# A minibinder against an OmpA family protein

A phenylalanine on one strand of the target lies beside leucine and isoleucine side chains, forming a hydrophobic patch amid many charged residues. The target is an OmpA family protein from Porphyromonas gingivalis JCVI SC001, possibly a single domain of it, and the binder is a 94-residue helical miniprotein. Every structure and binding effect described here is predicted by computation, and none is measured.

Target: HHHHSSGVDLGTENLYFQSLQNIFYDFDKATLRPESMKSLDELIRILTDNPDIRIELGSHADRKGPDAYNLGLSDRRAKSVVDYLTSRGIAADRLTWKGYGKSVPKTVTAKIAERHDFLKEGDVLTEEFVAPLTEEQQSVCDQLNRRTEFRVIE

Starting binder: ELIFFPNPKIINFKNKKDFRRFLGAMFVIASFLAALLSGDFDFDDDEFLEMEDNFDDALDFLEEKYGVKFPEGLDLSDPEDVKKLYEFMKSVMQ

Computed backbone of the complex, before any changes:
Amino acid sequence: HHHHSSGVDLGTENLYFQSLQNIFYDFDKATLRPESMKSLDELIRILTDNPDIRIELGSHADRKGPDAYNLGLSDRRAKSVVDYLTSRGIAADRLTWKGYGKSVPKTVTAKIAERHDFLKEGDVLTEEFVAPLTEEQQSVCDQLNRRTEFRVIE
Amino acid sequence: ELIFFPNPKIINFKNKKDFRRFLGAMFVIASFLAALLSGDFDFDDDEFLEMEDNFDDALDFLEEKYGVKFPEGLDLSDPEDVKKLYEFMKSVMQ
């Protein structure tokens, strides 16, 4: 088990954003996969059971492709989630969403570092960090950067 | 000392921020288990690894902060074991 300073430190502050990696997209697409819809059905249940809760959704792309393209793709991905939620009855004013493109890279957690010996807890997977790595290492980093995050807000 | 039952009514939340973090962890767990049970599961290795890491982190958080301990020794590749985890998760959220 981790100790206080390892991995995701959820015990103290808003310093860590809770990451939801269960919303995956086919490469270069913003269409929700069926398993992602099942995951979102659980979010719908939580939102329905807790009507005073609002969420912030941030979607991210990897470093491949031009910056403008990646920003557009991540924005469309966030919209896909929002459209799914609103079509199932969640009021749009409960949802804040943004596509970040590649502008907010992943910070490596302790468990990720344990699984990949070239990574250390706290590493930030920027383009500069990733560029000198091997192709295999770059692929790991690109997948880690390709994520959708949820944060429960007021 | 806290006494924990698999029932949210027993968990003492310090403030709204604490409750929101609890809900975030529960969402990570619920969404992962639902995807595993969907029958349409088609994650590649990297996607599964990322989801499993988030799942493990959420479990660790719940145990450390609230003493909520999910059943151990279960095999995520066995649908019956995933169902046990899902039912336990539902009891925590009830």

The phenylalanine is target F150. At the start, binder F27 on helix 1 rests against it and against target L20, L43 and I46. Acidic residues on binder helix 2 pair with target R33, K106, K111 and R115. All mutations are in the binder, and each mutant is compared with the working design, the best one so far.

## G24Y/A34K

G24Y/A34K is predicted to be strongly deleterious. In helix 1, binder G24 only grazes target V152, while A34 lies against target K38 and E42. The mutant cannot be placed reliably. Either larger side chain might crowd the interface, and the starting design is kept.

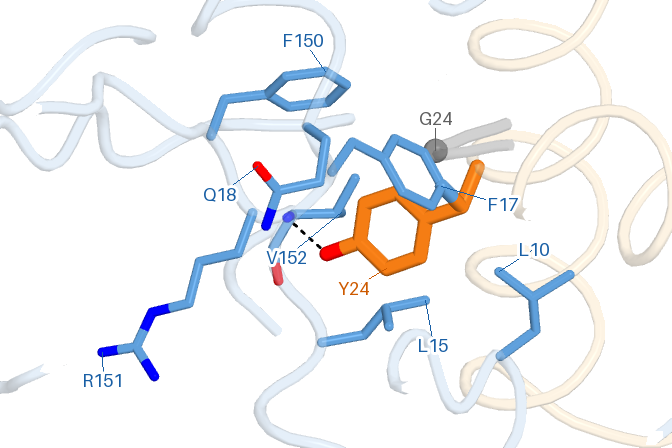
G24Y near target F150, R151 and V152, with the old side chain gray, the new one orange and target residues blue. These views use one predicted model apiece and draw its polar contacts as dashes; the discussion ignores those that don't recur across predictions.

## R20W/D42W/M93V

R20W/D42W/M93V is far less likely to bind, by the model, and is dropped. Binder R20 lies along target V152 and I153 and pairs with E154, a salt bridge tryptophan cannot make. Binder D42 in the loop and M93 in helix 3 hardly reach the target. No dependable pose emerges to show which mutation matters.

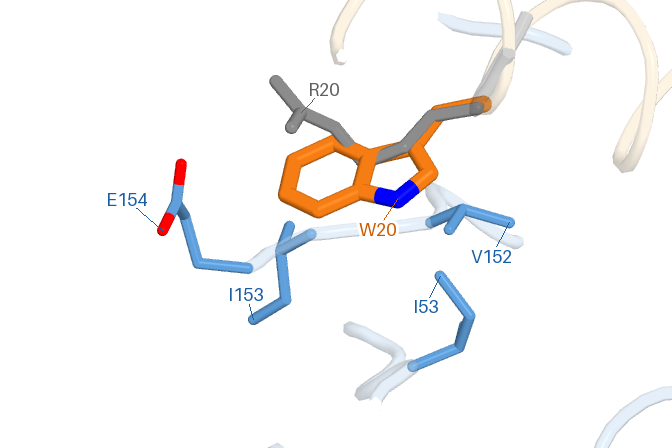
R20W overlaid on the earlier pose, with target I53, V152, I153 and E154.

## D56Y/F61Y

D56Y/F61Y comes out behind in the prediction and is not kept. Binder D56, in helix 2, forms a salt bridge with target K111, whereas Y56 holds no lasting contact. Position 61 stays off the target with either ring, so the lost charge pair is the likelier cause.

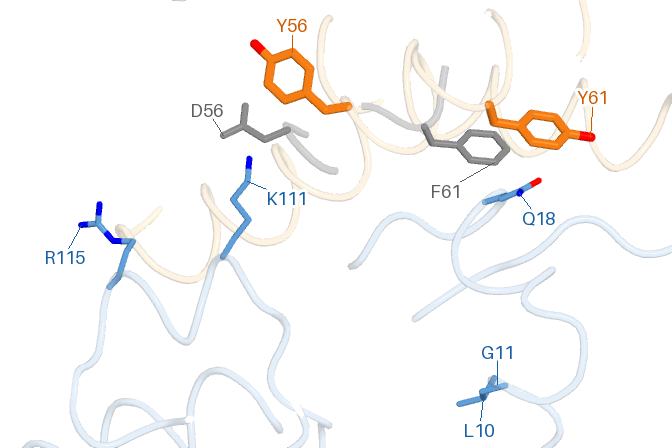
D56Y and F61Y, with target residues including K111 and R115.

## R20Y/A35I

R20Y/A35I is predicted to be beneficial and becomes the working design. Binder Y20 gives up the salt bridge to target E154 and settles against target I53 and V152, nonpolar partners that plausibly suit a ring. Binder I35, like the alanine before it, makes only glancing contact.

Elsewhere, binder S31 trades its backbone hydrogen bond with target S39 for a side-chain one, and the salt bridge to target K111 passes from binder D56 to D57. The gain belongs to the two mutations jointly.

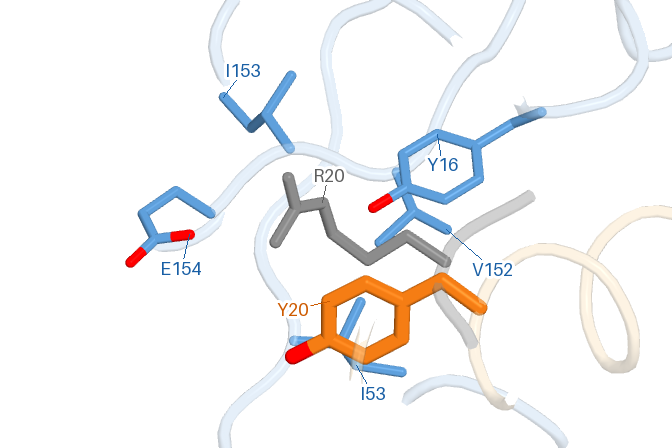
R20Y with target I53, V152, I153 and E154.

## K17M/V28Y/S31Q

The prediction puts K17M/V28Y/S31Q far behind, and it is discarded. In helix 1, K17 and V28 merely brush target E13 and Q18, but binder S31 sits against target S39 and hydrogen-bonds to it. Glutamine may be too long for that spacing, although the model finds no convincing complex in which to check.

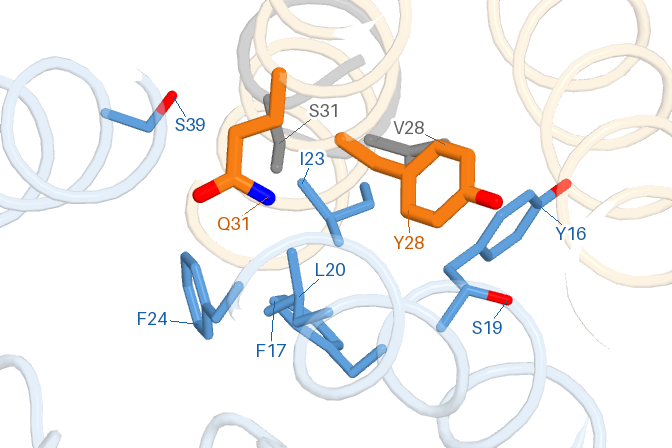
S31Q and V28Y, with target F17, S19, L20 and S39.

## L23N/D60L

L23N/D60L is predicted to be very harmful and is set aside. Binder L23 leans on target I46, while binder D60 has no regular partner. The mutant's placement is uncertain, but a polar amide would be a poor replacement for leucine at the rim of the hydrophobic patch.

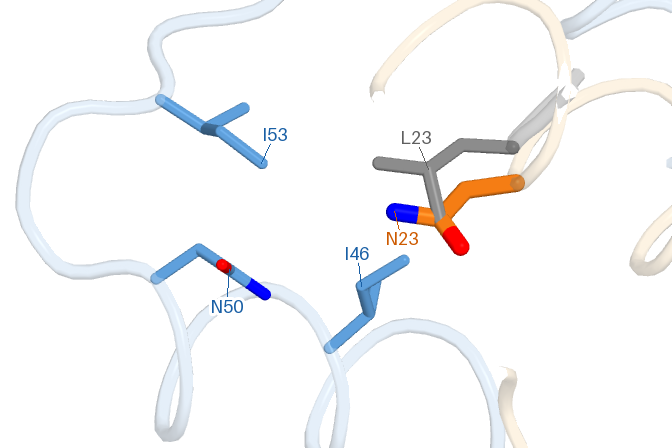
L23N with target I46, N50 and I53.

## F41D/D44F/Y86L

By the model, F41D/D44F/Y86L is much less likely to bind, so the working design stands. In the binder's loop, F41 rests on target E35 and D44 skims target Q143. From helix 3, Y86 hydrogen-bonds to target E42 and R45. Leucine cannot make those bonds, and aspartate would bring a like charge toward E35. Either could explain why no reliable pose is found.

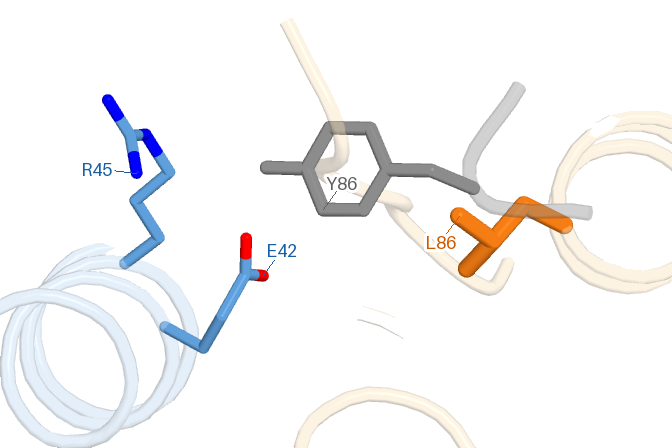
Y86L with target E42 and R45.

## D46M/D53W/D57N

D46M/D53W/D57N is predicted to be severely deleterious and goes no further. In binder helix 2, D53 pairs with target R115 and D57 with target K111, while D46 has only faint contacts. The mutant has no trustworthy binding mode. Stripping three acids from a helix that faces basic residues probably weakens the electrostatic match.

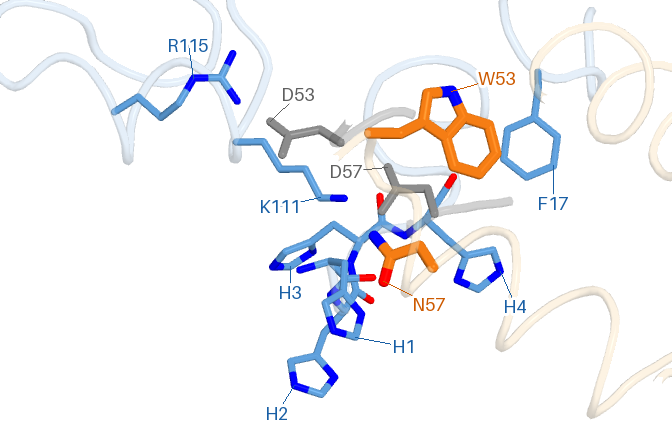
D53W and D57N overlaid on the earlier pose, with target residues including K111 and R115.

## F43G/E64V

F43G/E64V is predicted to be harmful and is rejected. Binder F43 covers target F24 and E35, but glycine only grazes target R33 and E35. Binder V64 gains a contact with H3 in the target's histidine tag, where E64 had none. The pose shifts, and binder L23 leaves target I46. Uncovering the F24 ring is a plausible cost.

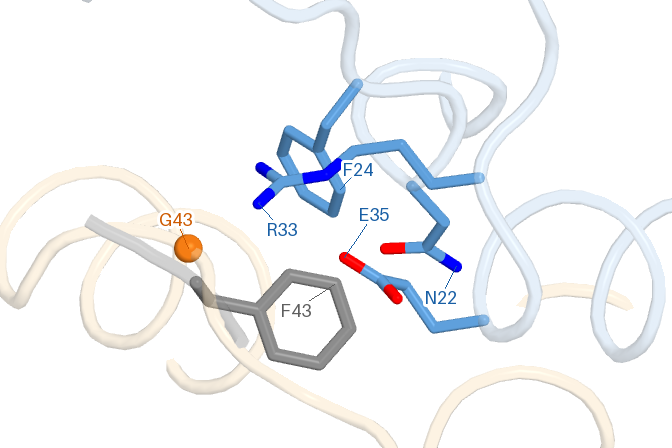
F43G with target N22, F24, R33 and E35.

## F19R/Y20F/F43Y

F19R/Y20F/F43Y is less likely to bind, by the model, and is not adopted. Binder F19 rests on target N50, whereas R19 hydrogen-bonds to it and pairs with target D52. Binder F20 keeps the tyrosine's contacts with target I53 and V152. Binder Y43 retains target E35 but loses F24, which may outweigh the new polar bonds.

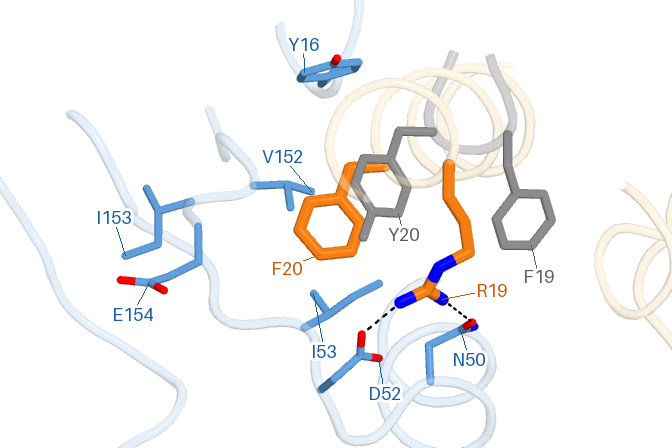
Y20F and F19R, with target N50, D52, I53 and V152.

## S31T/M93V

S31T/M93V comes out far behind in the prediction, leaving the working design unchanged. Binder T31 still touches target S39 but loses the hydrogen bond, perhaps because its extra methyl group misaligns the hydroxyl. Binder M93 reaches target I46 in the working design, and the shorter valine does not. Either loss could contribute.

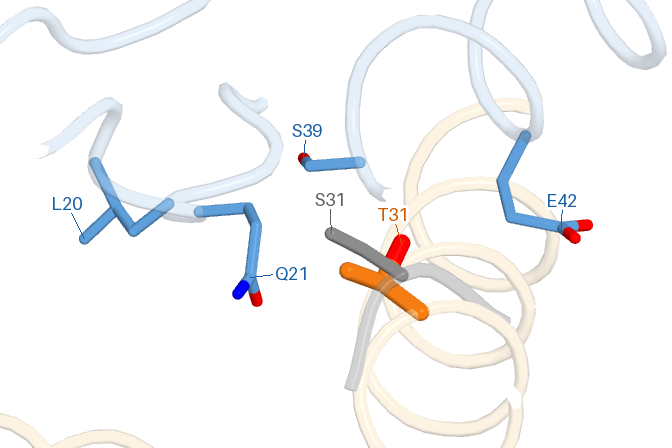
S31T with target L20, Q21, S39 and E42.

## Y20R/F27L

Y20R/F27L is predicted to be highly deleterious and is abandoned. The restored binder R20 lies along target V152, I153 and E154, leaving I53 without regaining its salt bridge. Binder L27 keeps the phenylalanine's partners, target L43, I46 and F150, and adds L20 and E42, but it may fill the patch less well.

Nearby, binder L23 moves from target I46 to I53, F19 leaves target N50, and S31 loses its bond to target S39.

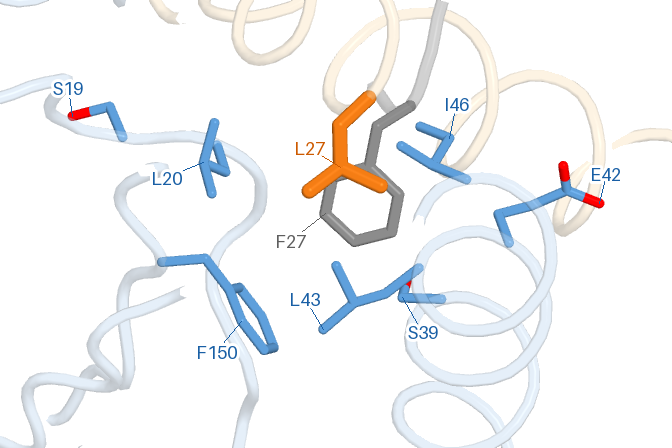
F27L with target L20, L43, I46 and F150.

## D44F/M51S

The model makes D44F/M51S far less likely to bind, and it is not retained. Binder D44 scarcely meets target Q143, and binder M51 has no consistent partner, yet the mutant yields no credible pose. The contacts do not explain this result.

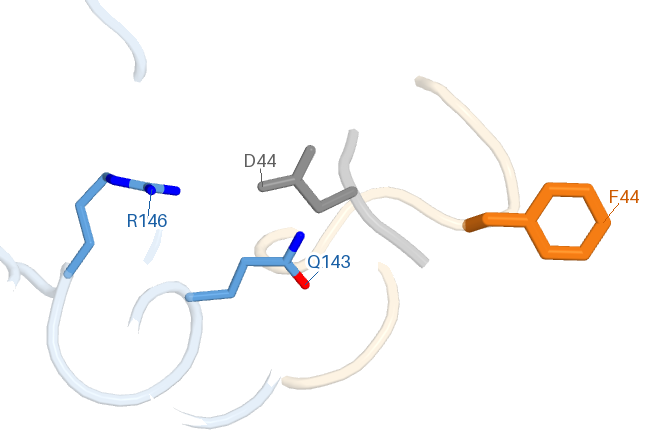
D44F overlaid on the earlier pose, with target Q143 and R146.

## A34E/F41Y

A34E/F41Y is predicted to be very harmful and is dropped. Binder A34 fits against target E42, so glutamate here brings two negative charges together. Binder Y41 loses the phenylalanine's contact with target E35. Binder Y86 also loses its hydrogen bond to target E42, and L23 and M93 lose target I46, despite new contacts along helix 2. Repulsion at E42 is the most evident suspect.

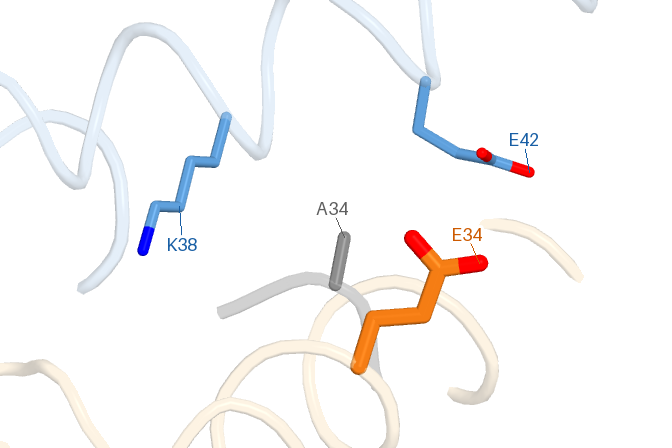
A34E with target K38 and E42.

## Y20V/A25F

Y20V/A25F is predicted to be about neutral, so the working design stays. Binder V20 keeps target V152 and exchanges I53 for F17. Binder F25 reaches target V8, where alanine only brushed F17. Binder K16 gains a salt bridge to target D52, while S31 loses its hydrogen bond. Position 20 apparently can do without a ring, at least alongside F25.

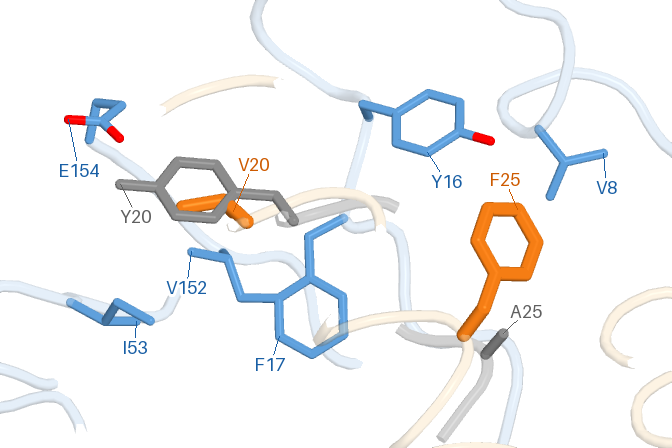
Y20V and A25F, with target V8, F17, I53 and V152.

## G24E/F55L

G24E/F55L comes out ahead in the prediction and is the new working design. Binder G24 offers almost no contact. Glutamate lies against target R151 and V152, forms a salt bridge with R151 and hydrogen-bonds to the V152 backbone. A carboxylate suits a strand that presents both a positive charge and a backbone donor.

The pose shifts, bringing binder Y20 onto target I153 and binder R21 close to the like charge of target R151. Position 55 stays off the target before and after, so E24 is the likelier source of the gain, though it is not tested alone.

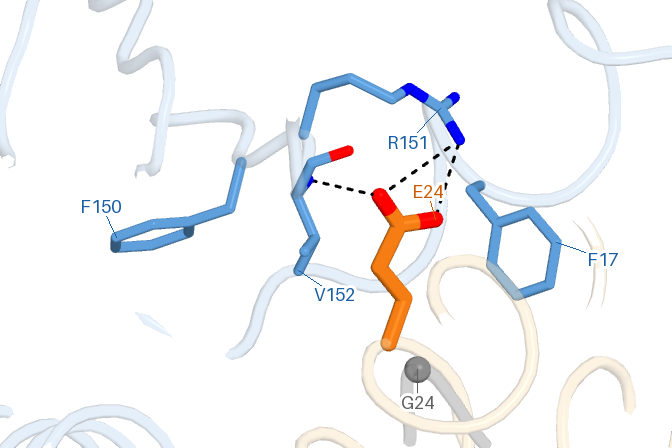
G24E with target F17, F150, R151 and V152.

## S31G/L49F

S31G/L49F is predicted to be strongly deleterious and is not carried forward. Binder S31 now hydrogen-bonds to target N22 while resting on S39, and binder L49 lies against target R115. The model cannot settle on a complex for the mutant. Glycine removes the hydroxyl and may loosen helix 1, though the ring at 49 could also contribute.

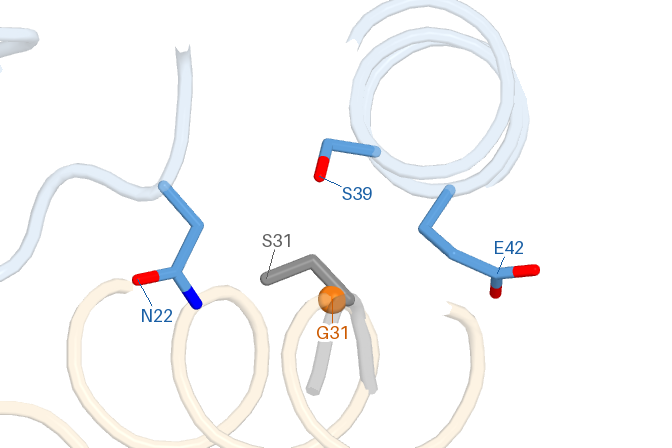
S31G overlaid on the earlier pose, with target N22, S39 and E42.

## F41Y/F43L/L49F

F41Y/F43L/L49F is predicted to be helpful and becomes the working design. Each new side chain keeps the old partners: binder Y41 on target E35, L43 on target F24 and E35, and F49 on target R115. Binder L23 gains target N50.

A ring can lie favorably against arginine, but such similar contacts do not establish the source of the gain. F41Y and L49F are tolerated here, which points toward A34E and S31G as the liabilities in their earlier pairings.

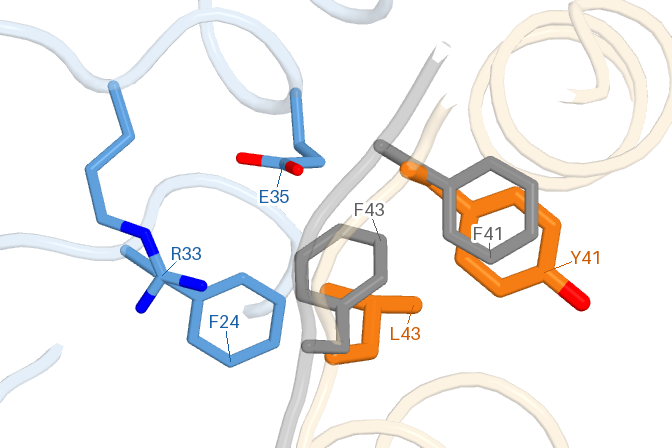
F43L and F41Y, with target F24, R33 and E35.

## The resulting design

The best design overall carries R20Y/G24E/A35I/F41Y/F43L/L49F/F55L. It comes out far ahead of the start in the prediction, with a confidently modelled interface.

Final binder: ELIFFPNPKIINFKNKKDFYRFLEAMFVIASFLAILLSGDYDLDDDEFFEMEDNLDDALDFLEEKYGVKFPEGLDLSDPEDVKKLYEFMKSVMQ

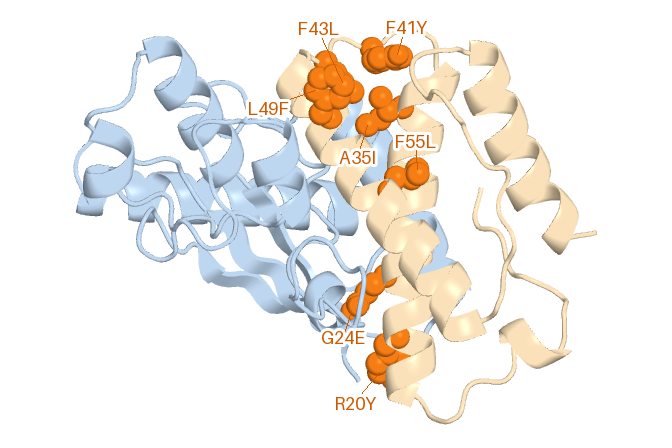
The final complex, with the target pale blue, the binder pale orange and side chains that differ from the start as orange spheres.

## What this target wants from a binder

Since every mutant combines mutations, preferences at single positions are inferences. The predictions favor a nonpolar center on binder helix 1, with F27 against target L43, I46 and F150 and L23 beside I46. At the target's strand, they favor tyrosine at binder position 20, where valine may also serve, and glutamate at 24 to engage target R151 and the V152 backbone. Small residues appear to suit the stretch facing target S39 and E42, namely serine at binder 31 and alanine at 34.

In the binder's loop, the predictions favor a ring at 41 on target E35 and leucine or phenylalanine at 43 on target F24. On helix 2, they favor acids at 47, 52, 53 and 57 opposite target R33, R115 and K111, with phenylalanine or leucine at 49 against R115.

They weigh against putting an acid beside target E42, stripping the acids from helix 2, making binder position 23 polar, shrinking F27, replacing S31 or leaving target F24 uncovered.